# Exploring a minibinder against an archaeal oxidoreductase

Our target was an NADPH-dependent oxidoreductase from Archaea, or possibly one domain of it. The site was a helix together with nearby loops and a short strand.

Target sequence: MADVVILAGSTGKNLDLANTFQTSLSNLGHQGHVIDVCNLDIPLYTPERDKSSGEIPDVIKVLKQIVECNALIVCAPEYNGLIPAALTNLINWLSVQSDDFRMLFNRKTVGLASVSGGGGHQAILSMRLQFSYLGSNVLGRSVIINKTKPFNQSSINAMVEQVIQ

Starting binder, 90 residues: GLEDFFDEYSNYDYYDLQRVRFMLEQFEDIFNDFKDDDYDDDEQVEDYAMMVYEFFGGNKKLLELFILGLSYSKNKYAEKLKEAIRKLMQ

Folding the sequences together gives this model.
């Protein structure tokens, strides 16, 4: 049984997509932990807030889940050709509140998905750059859902099967 | 392989070649994960073609250089990707 953390970078359709990944994992006898990143109680990262903050409870909770998980799936919209600010902000806080930031992402298997009103292609490419920079094993397979590419359950199932290998 | 391409075209504009290298190396990483007979192969190729097209902003010079670099790849998806990118360039 694998434990997979599923980050939703927005509360709407990407949270729905995250829940679909969770269901697919459950059907295979694995466990998905969906995190709605926008509902985390974390401040906007600045160096000054880092200096004045103690441990931020929601950051520590996510940190523990990522350290313990076998793999990560990220579902995010495309905002201005990039990933949403809430996701970047979470990564920033994880980097400064971890004893060993490399343990979170290095060699971690990561699957990338996007539901976007536009295309989603640049969001996927941007996330691939981000997680590859962090040392993750980013799956070549990605899931893009947009106005011209409807939801496809086979693509969800294929990603889930690969991420738990 | 791709290193032969970069050696052969080392006189090309450095920044253009580095942008093309980035996307060619991502192609290799992405499509080395694919097994034979994956059902959604064409969809994944079309998605990556769009990523390449948008990354270069539709710039035909860079897209043609990328396509030329694909000719040095041993990956079986290289020809499908060339076709997909050329459709986007029309």
């Amino acid at each position: 049984m694998a434990d997979v953390v599923i980050l939703a970078g927005s509360t709407g359709k990407n949270l729905d997509l995250a829940n679909t990944f969770q269901t697919s994992l459950s059907n295979l006898g694995h466990q998905g932990h969906v995190i709605d990143v926008c509902n985390l109680d974390i401040p906007l990262y600045t160096p000054e807030r880092d200096k004045s903050s103690g441990e931020i409870p929601d950051v520590i909770k996510v940190l523990k889940q990522i350290v313990e998980c076998n793999a990560l799936i990220v579902c995010a919209p495309e905002y201005n050709g990039l990933i949403p600010a809430a996701l970047t902000n979470l990564i920033n806080w994880l980097s400064v509140q971890s004893d060993d930031f490399r343990m979170l992402f290095n060699r971690k298997t990561v699957g990338l998905a996007s539901v976007s009103g536009g295309g989603g292609h640049q969001a996927i490419l941007s996330m691939r750059l981000q997680f590859s920079y962090l040392g993750s094993n980013v799956l070549g397979r990605s899931v893009i859902i947009n106005k011209t590419k409807p939801f496809n359950q086979s693509s969800i199932n294929a990603m889930v099967e690969q991420v738990i290998q | 392989g791709l290193e032969d391409f970069f050696d052969e075209y080392s006189n090309y504009d450095y920044y253009d070649l580095q942008r093309v290298r980035f996307m060619l190396e991502q192609f290799e990483d992405i499509f080395n994960d694919f097994k034979d007979d994956d059902y959604d192969d064409d969809e994944q190729v079309e998605d990556y073609a769009m990523m390449v097209y948008e990354f270069f902003g539709g710039n035909k010079k860079l897209l043609e250089l990328f396509i030329l670099g694909l000719s040095y790849s041993k990956n079986k998806y290289a020809e499908k990707l060339k076709e997909a990118i050329r459709k986007l360039m029309q």

The target's helix presented His121, Gln122, Ile124, Leu125, Arg128 and Leu129. Beside it lay Gly140, Arg141 and Ser142 in a loop, Ile144 on the strand and Lys149 in a further loop. The binder faced them with its second and third helices and the connecting loop.

All the structures and binding effects here were computed, and however believable, none was measured. At each step, a script mutated the best design so far, and the variant was compared with that design.

## Glutamate in place of Gln26, alanine in place of Asn32

This first variant ranked higher and became the best design so far. On the binder's second helix, Gln26 had only grazed the target's Arg128, whereas the negatively charged glutamate formed a salt bridge with it. Loop position 32 had no lasting target contact either way, and the binder's Asp33 lost its hydrogen bond to the target's Gly140 backbone. The new charge pair seemed the likelier benefit, though it was not tested alone.

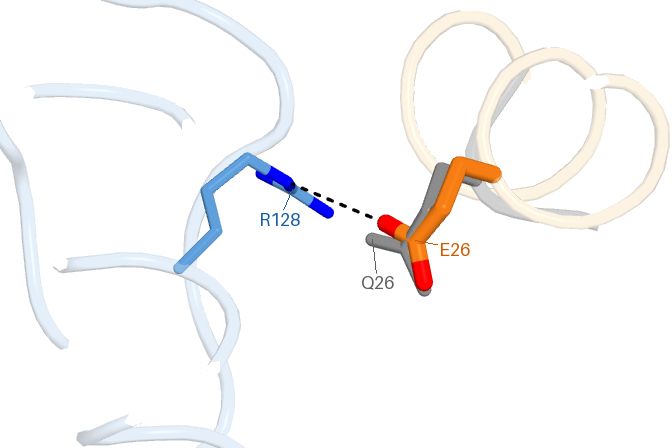
Glutamate in place of Gln26 beside Arg128, with the old side chain gray, the new one orange and the target blue. The close-ups each come from a single predicted structure, whose polar contacts are dashed; only those that persist from model to model count as bonds in the text.

## Isoleucine in place of Met23, glutamine in place of Glu26, glutamate in place of Lys61

These mutations were predicted to be very damaging, and no reliable complex emerged. Met23 had rested against the target's Leu125, Glu26 had paired with its Arg128, and Lys61 had been outside the interface. Since the starting design had docked with glutamine at 26, that reversal alone seemed an insufficient explanation. Branched isoleucine may have fitted less well than flexible methionine.

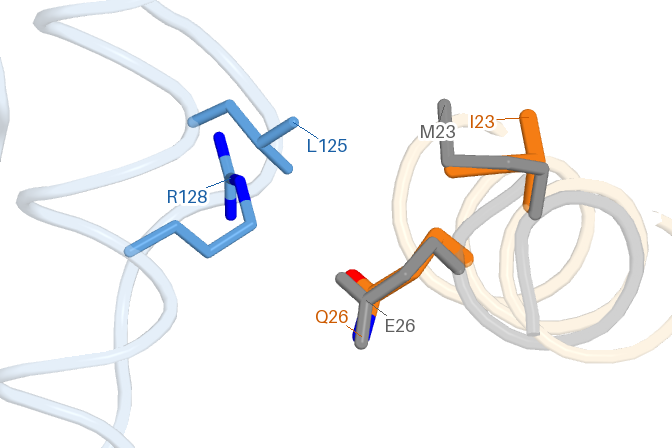
Isoleucine in place of Met23 and glutamine in place of Glu26, with the target's Leu125 and Arg128.

## Leucine in place of Phe34, isoleucine in place of Glu54

The pair ranked lower and was dropped. Phe34, in the binder's loop, had covered the target's Gly140 and Arg141, but leucine hardly reached the arginine. On the third helix, isoleucine still touched the target's Gln122 but could not keep glutamate's hydrogen bond. The binder's Met51 also lost its backbone bond to that glutamine, and Phe55's new contact with the target's Leu125 apparently did not compensate.

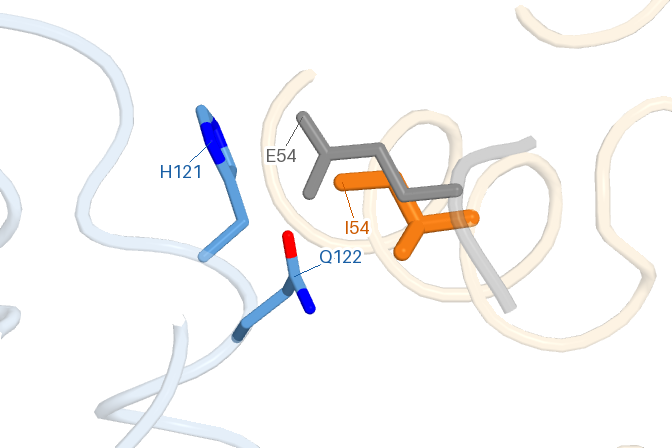
Isoleucine in place of Glu54, near the target's His121 and Gln122.

## Alanine in place of Leu81

This single mutation was predicted to be advantageous and was carried forward. Position 81, on the binder's fifth helix, made no persistent target contact before or after. Elsewhere, the binder's Glu43 gained a hydrogen bond to the target's Asn152, and Phe55 settled against the target's Leu125. The effect was presumably indirect, perhaps through how the helices sat together.

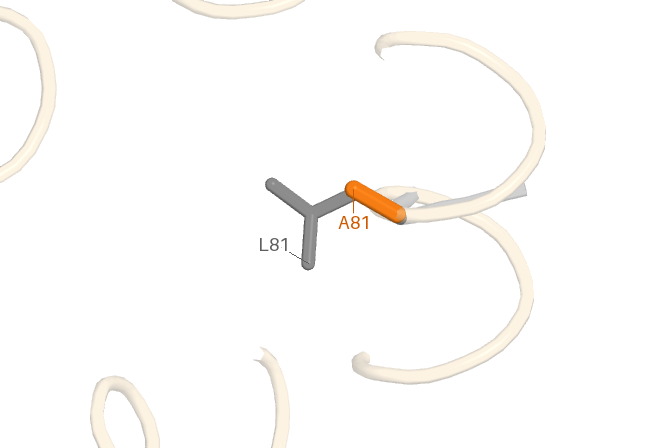
Alanine in place of Leu81, with no target residue near enough to draw.

## Aspartate in place of Ile30, tryptophan in place of Asp47, arginine in place of Met51

The variant ranked far lower, and its placement on the target was uncertain. Ile30 had lain against the target's Arg128 and Gly140, Asp47 had formed a salt bridge with its Lys149, and Met51 had nestled among its His121, Ile124 and Leu125. Putting charges into greasy contacts and a bulky ring where an acid had been could each have contributed.

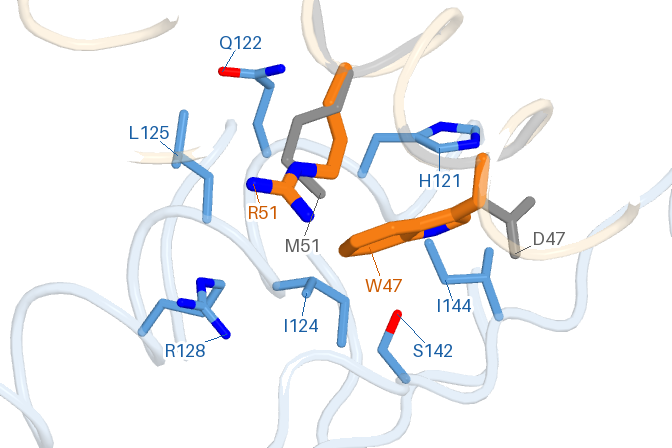
Arginine in place of Met51 and tryptophan in place of Asp47, laid onto the earlier pose near the target's His121, Ile124, Leu125 and Ile144.

## Leucine in place of Asp29, glutamate in place of Asp40, phenylalanine in place of Glu43

Here the binder was predicted to bind much more weakly. The original acids had formed salt bridges with the target's Arg128, Arg141 and Lys149, respectively, and none survived. Leu29 only brushed Arg128, Glu40 instead made a backbone hydrogen bond with Lys149, and Phe43 lay against the target's Ser142 and Ile144, bonding backbone to backbone with the serine. The new contacts seemed a poor exchange for charge pairing.

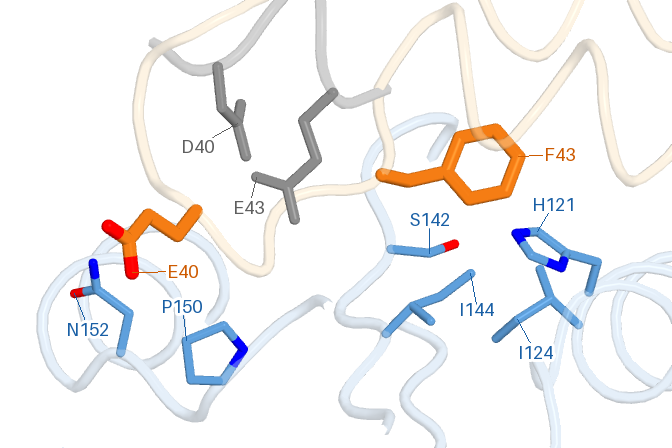
Phenylalanine in place of Glu43 and glutamate in place of Asp40, with the old binder laid onto the new pose near the target's Ser142, Ile144 and Asn152.

## Tryptophan in place of Phe22, leucine in place of Ile30, proline in place of Glu43

A much lower ranking followed, with no trustworthy model of the complex. Phe22 had touched the target's Leu125, and Ile30 its Arg128 and Gly140. Glu43 had paired with the target's Lys149 and hydrogen-bonded to its Asn152 and Ser155. Proline removed that acid and may have distorted the third helix, but its share of the damage was unknown.

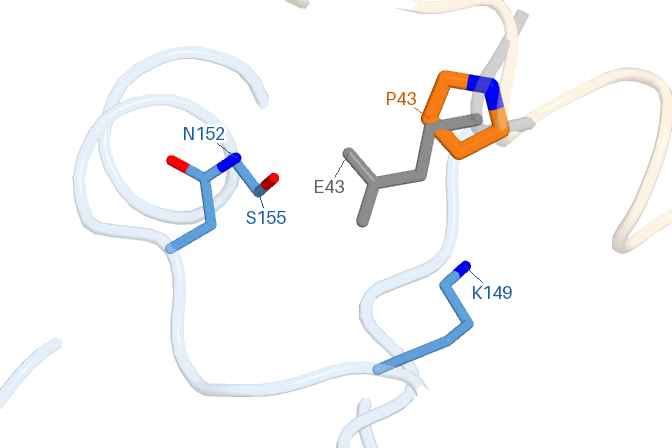
Proline in place of Glu43, near the target's Lys149, Asn152 and Ser155.

## Isoleucine in place of Leu2, leucine in place of Asp41, leucine in place of Phe56

This combination was predicted to bind more tightly and became the best design so far. None of these positions, on the first and third helices, held a target contact before or after. The binder's Asp47 now touched and hydrogen-bonded to the target's His121, while Glu43 let go of the target's Asn152. A small adjustment of the third helix might explain the gain, but no single mutation could be credited.

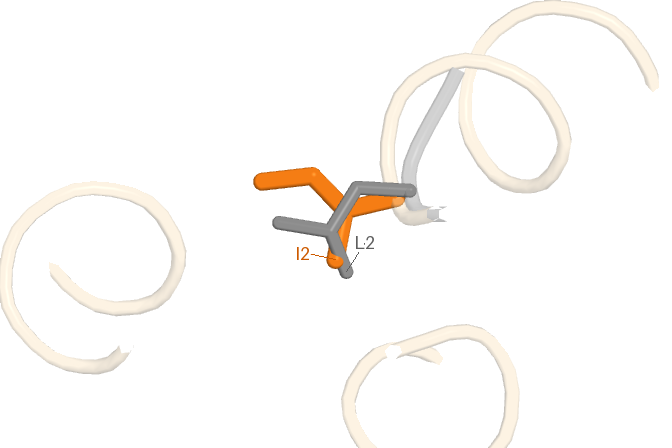
Isoleucine in place of Leu2, with no target residue close enough to show.

## Tyrosine in place of Glu26, phenylalanine in place of Met50, aspartate in place of Glu54

Together these ranked far lower. Tyrosine lay against the target's Leu125 and Arg128 and hydrogen-bonded to the leucine's backbone, but the salt bridge was gone. Phenylalanine preserved methionine's contact with the target's His121, although the binder's Asp47 lost its hold there. Aspartate, shorter than glutamate, touched the target's Gln122 without hydrogen-bonding. Once again, lost polar contacts may have outweighed added aromatic surface.

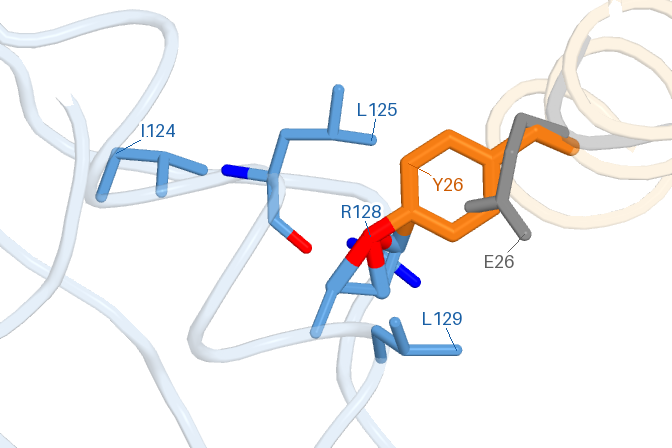
Tyrosine in place of Glu26, with the target's Ile124, Leu125, Arg128 and Leu129.

## Glutamate in place of Asp36

This mutation was predicted to be tolerated, with no clear gain, and was not kept. It lengthened an acid in the binder's loop, and neither version engaged the target consistently.

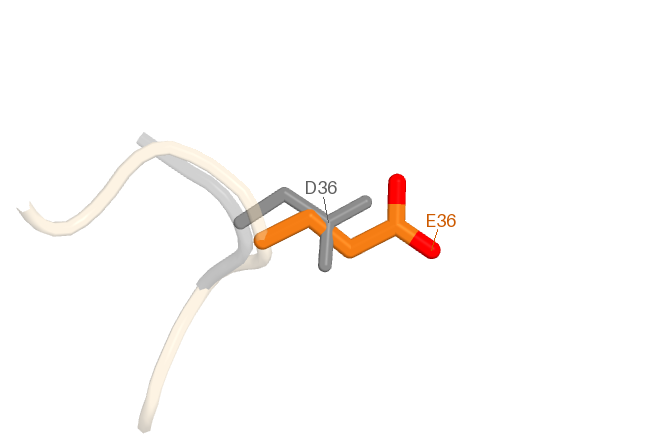
Glutamate in place of Asp36, with no target residue within drawing distance.

## Glutamine in place of Glu3

The ranking was essentially unchanged, so Glu3 stayed. This position on the first helix lay outside the interface, and removing its charge cost no contact.

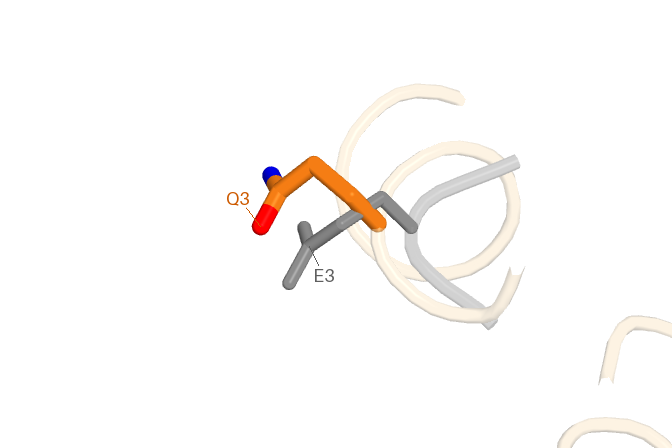
Glutamine in place of Glu3, with no target residue nearby to draw.

## Isoleucine in place of Asp16, isoleucine in place of Phe22, proline in place of Tyr39

The resulting design ranked higher, and all three mutations were carried forward. Position 16 stayed clear of the target. Phe22 had leaned on the target's Leu125, whereas isoleucine only skimmed its Leu129. Tyr39 had touched the target's Ser154 and Ala158 and hydrogen-bonded to the backbone of its Ser154 and Ser155. Proline gave all that up, although the binder's Asp40 gained a bond to Ser155.

The contacts hardly explained the improvement. Proline may have steadied the loop just before the third helix.

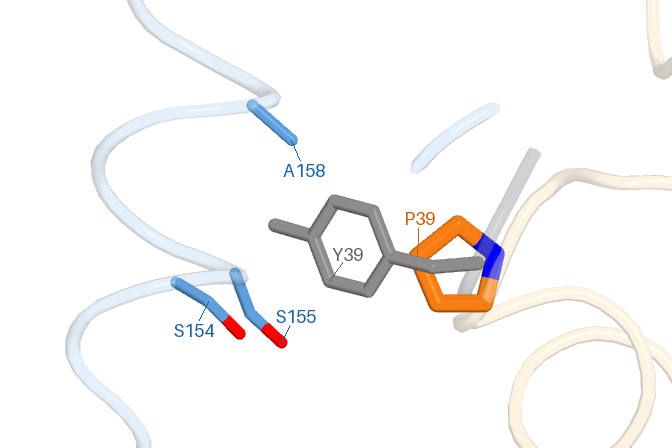
Proline in place of Tyr39, near the target's Ser154, Ser155 and Ala158.

## Methionine in place of Leu17, alanine in place of Asp29, alanine in place of Val52

This variant ranked about level and was set aside. Positions 17 and 52 remained outside the interface, while alanine gave up Asp29's salt bridge with the target's Arg128. The binder's Asp47 lost its bond to the target's His121, but Glu43 gained bonds to its Asn152 and Ser155. Asp29 thus looked dispensable here, perhaps because Glu26 also served Arg128.

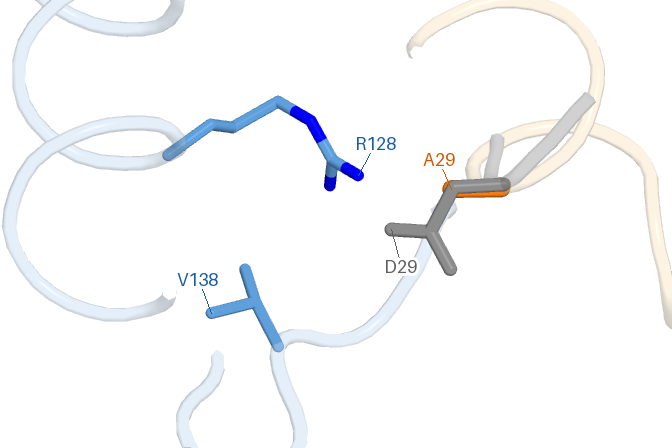
Alanine in place of Asp29, with the target's Arg128 and Val138.

## Proline in place of Phe34, glutamine in place of Asp38, glutamate in place of Asp47

The prediction was for severe damage, with no dependable binding arrangement. Phe34 and Asp38 had held the target's Arg141 through ring contact and a salt bridge, which proline and glutamine could not reproduce. Asp47 had linked the target's His121 and Lys149. Glutamate kept its charge with a longer reach, and whether that mattered could not be separated from the loop mutations.

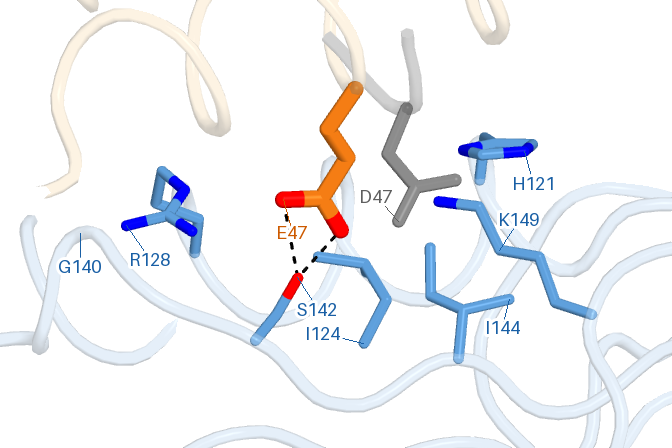
Glutamate in place of Asp47, with target residues including His121, Ile144 and Lys149.

## Glutamine in place of Met23, asparagine in place of Asp29, leucine in place of Glu43

Predicted binding was much weaker with these mutations. Gln23 kept little of methionine's contact with the target's Leu125, and neutral Asn29 and Leu43 lost the salt bridges to its Arg128 and Lys149. The binder's Asp47 and Phe55 also lost their respective bond to the target's His121 and contact with its Leu125. Because losing Asp29 had been tolerated earlier, suspicion fell more on positions 23 and 43.

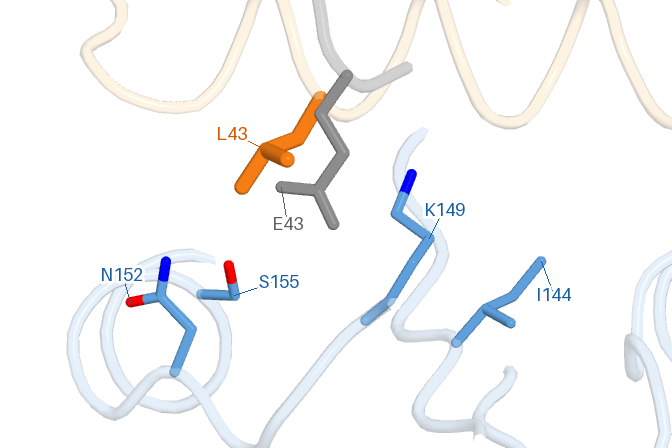
Leucine in place of Glu43, near the target's Ile144, Lys149, Asn152 and Ser155.

## Leucine in place of Ile30, arginine in place of Gln44, isoleucine in place of Met51

This set ranked far lower and could not be placed reliably. Gln44 had rested on the target's Arg141 and hydrogen-bonded to its Ser142 backbone, so arginine risked charge repulsion. The other mutations stayed hydrophobic but reshaped side chains that had fitted the target's Arg128 and Gly140, for Ile30, and its His121 and Ile124, for Met51.

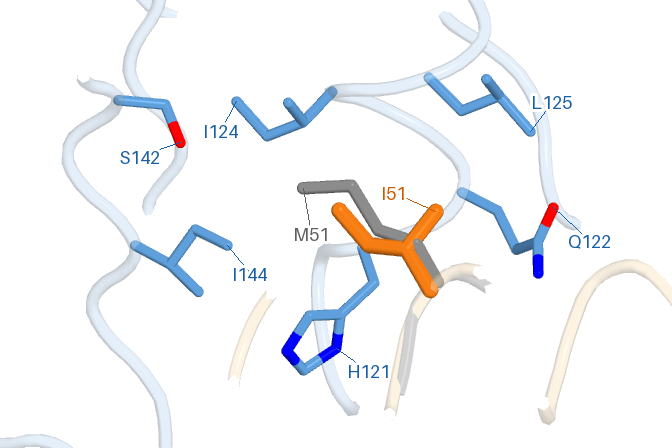
Isoleucine in place of Met51, with target residues including His121, Gln122 and Ile124.

## Glutamine in place of Glu26, asparagine in place of Asp38, glutamate in place of Met51

These changes were predicted to be highly damaging, leaving the binding mode unresolved. The amides removed charges that had paired with the target's Arg128 and Arg141. Glutamate brought a charge to where Met51 had met the target's Ile124, a setting probably better suited to a nonpolar chain.

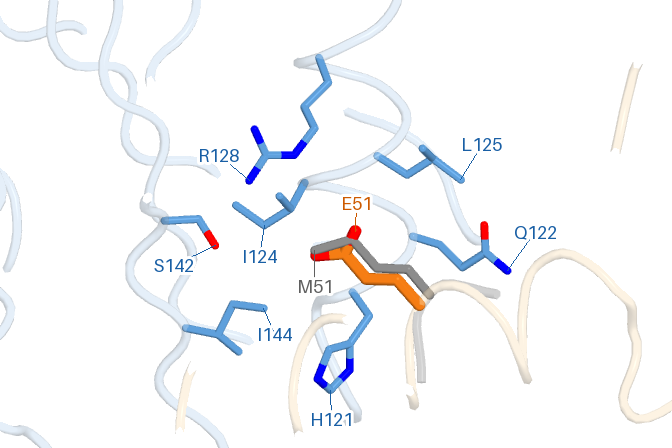
Glutamate in place of Met51, near the target's His121, Ile124 and Leu125.

## Glycine in place of Asp38, arginine in place of Gln44, valine in place of Asp47

The variant ranked much lower, without a convincing docked structure. It removed the acids that had paired with the target's Arg141 and Lys149, and put a positive charge where Gln44 had touched Arg141. Attraction to this basic patch may have given way to repulsion.

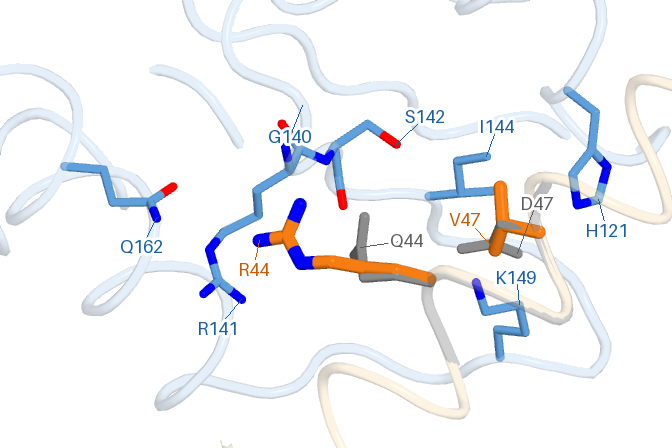
Valine in place of Asp47 and arginine in place of Gln44, laid onto the earlier pose near the target's His121, Arg141, Ser142 and Lys149.

## The design that remained

The best design overall came from the step that introduced Ile16, Ile22 and Pro39. It also carried Glu26, Ala32, Ala81, Ile2, Leu41 and Leu56. It ranked far higher than the start, and its interface was predicted with confidence.

Final sequence: GIEDFFDEYSNYDYYILQRVRIMLEEFEDIFADFKDDDPDLDEQVEDYAMMVYEFLGGNKKLLELFILGLSYSKNKYAEKAKEAIRKLMQ

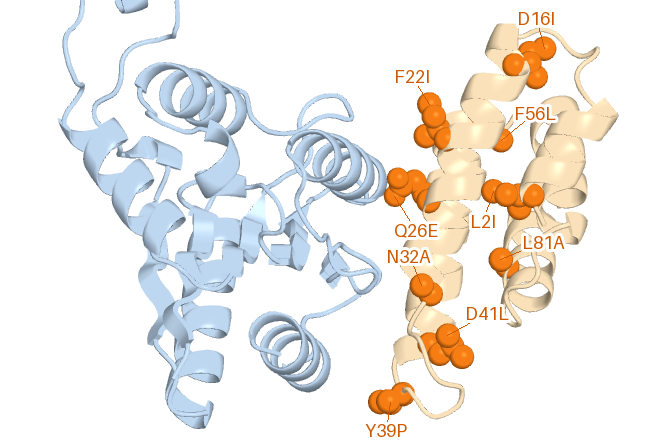
The final complex, with the target pale blue, the binder pale orange and the side chains that differ from the start as orange spheres.

## What this target wanted

The predictions favored acids facing the target's basic residues: binder Glu26 for Arg128, Asp38 and Asp40 for Arg141, and Glu43 and Asp47 for Lys149, with Asp47 also bonding to His121. Asp29 looked more optional. Neutral Gln44 suited the target's Ser142 backbone, and Glu54 reached its Gln122 where aspartate and isoleucine made no hydrogen bond, although it sat near the target's like-charged Glu78.

They also favored keeping the nonpolar contacts: binder Met23 and Phe55 against the target's Leu125, Ile30 and Phe34 around its Gly140, and Met50 and Met51 at its His121. Beyond these, mutations away from the interface were sometimes advantageous.

Most of these preferences were inferred from grouped mutations. With that caution, the predictions argued against stripping away several paired acids, adding positive charge beside the target's Arg141, putting proline inside the binder's third helix, and charging or reshaping binder positions 30 and 51.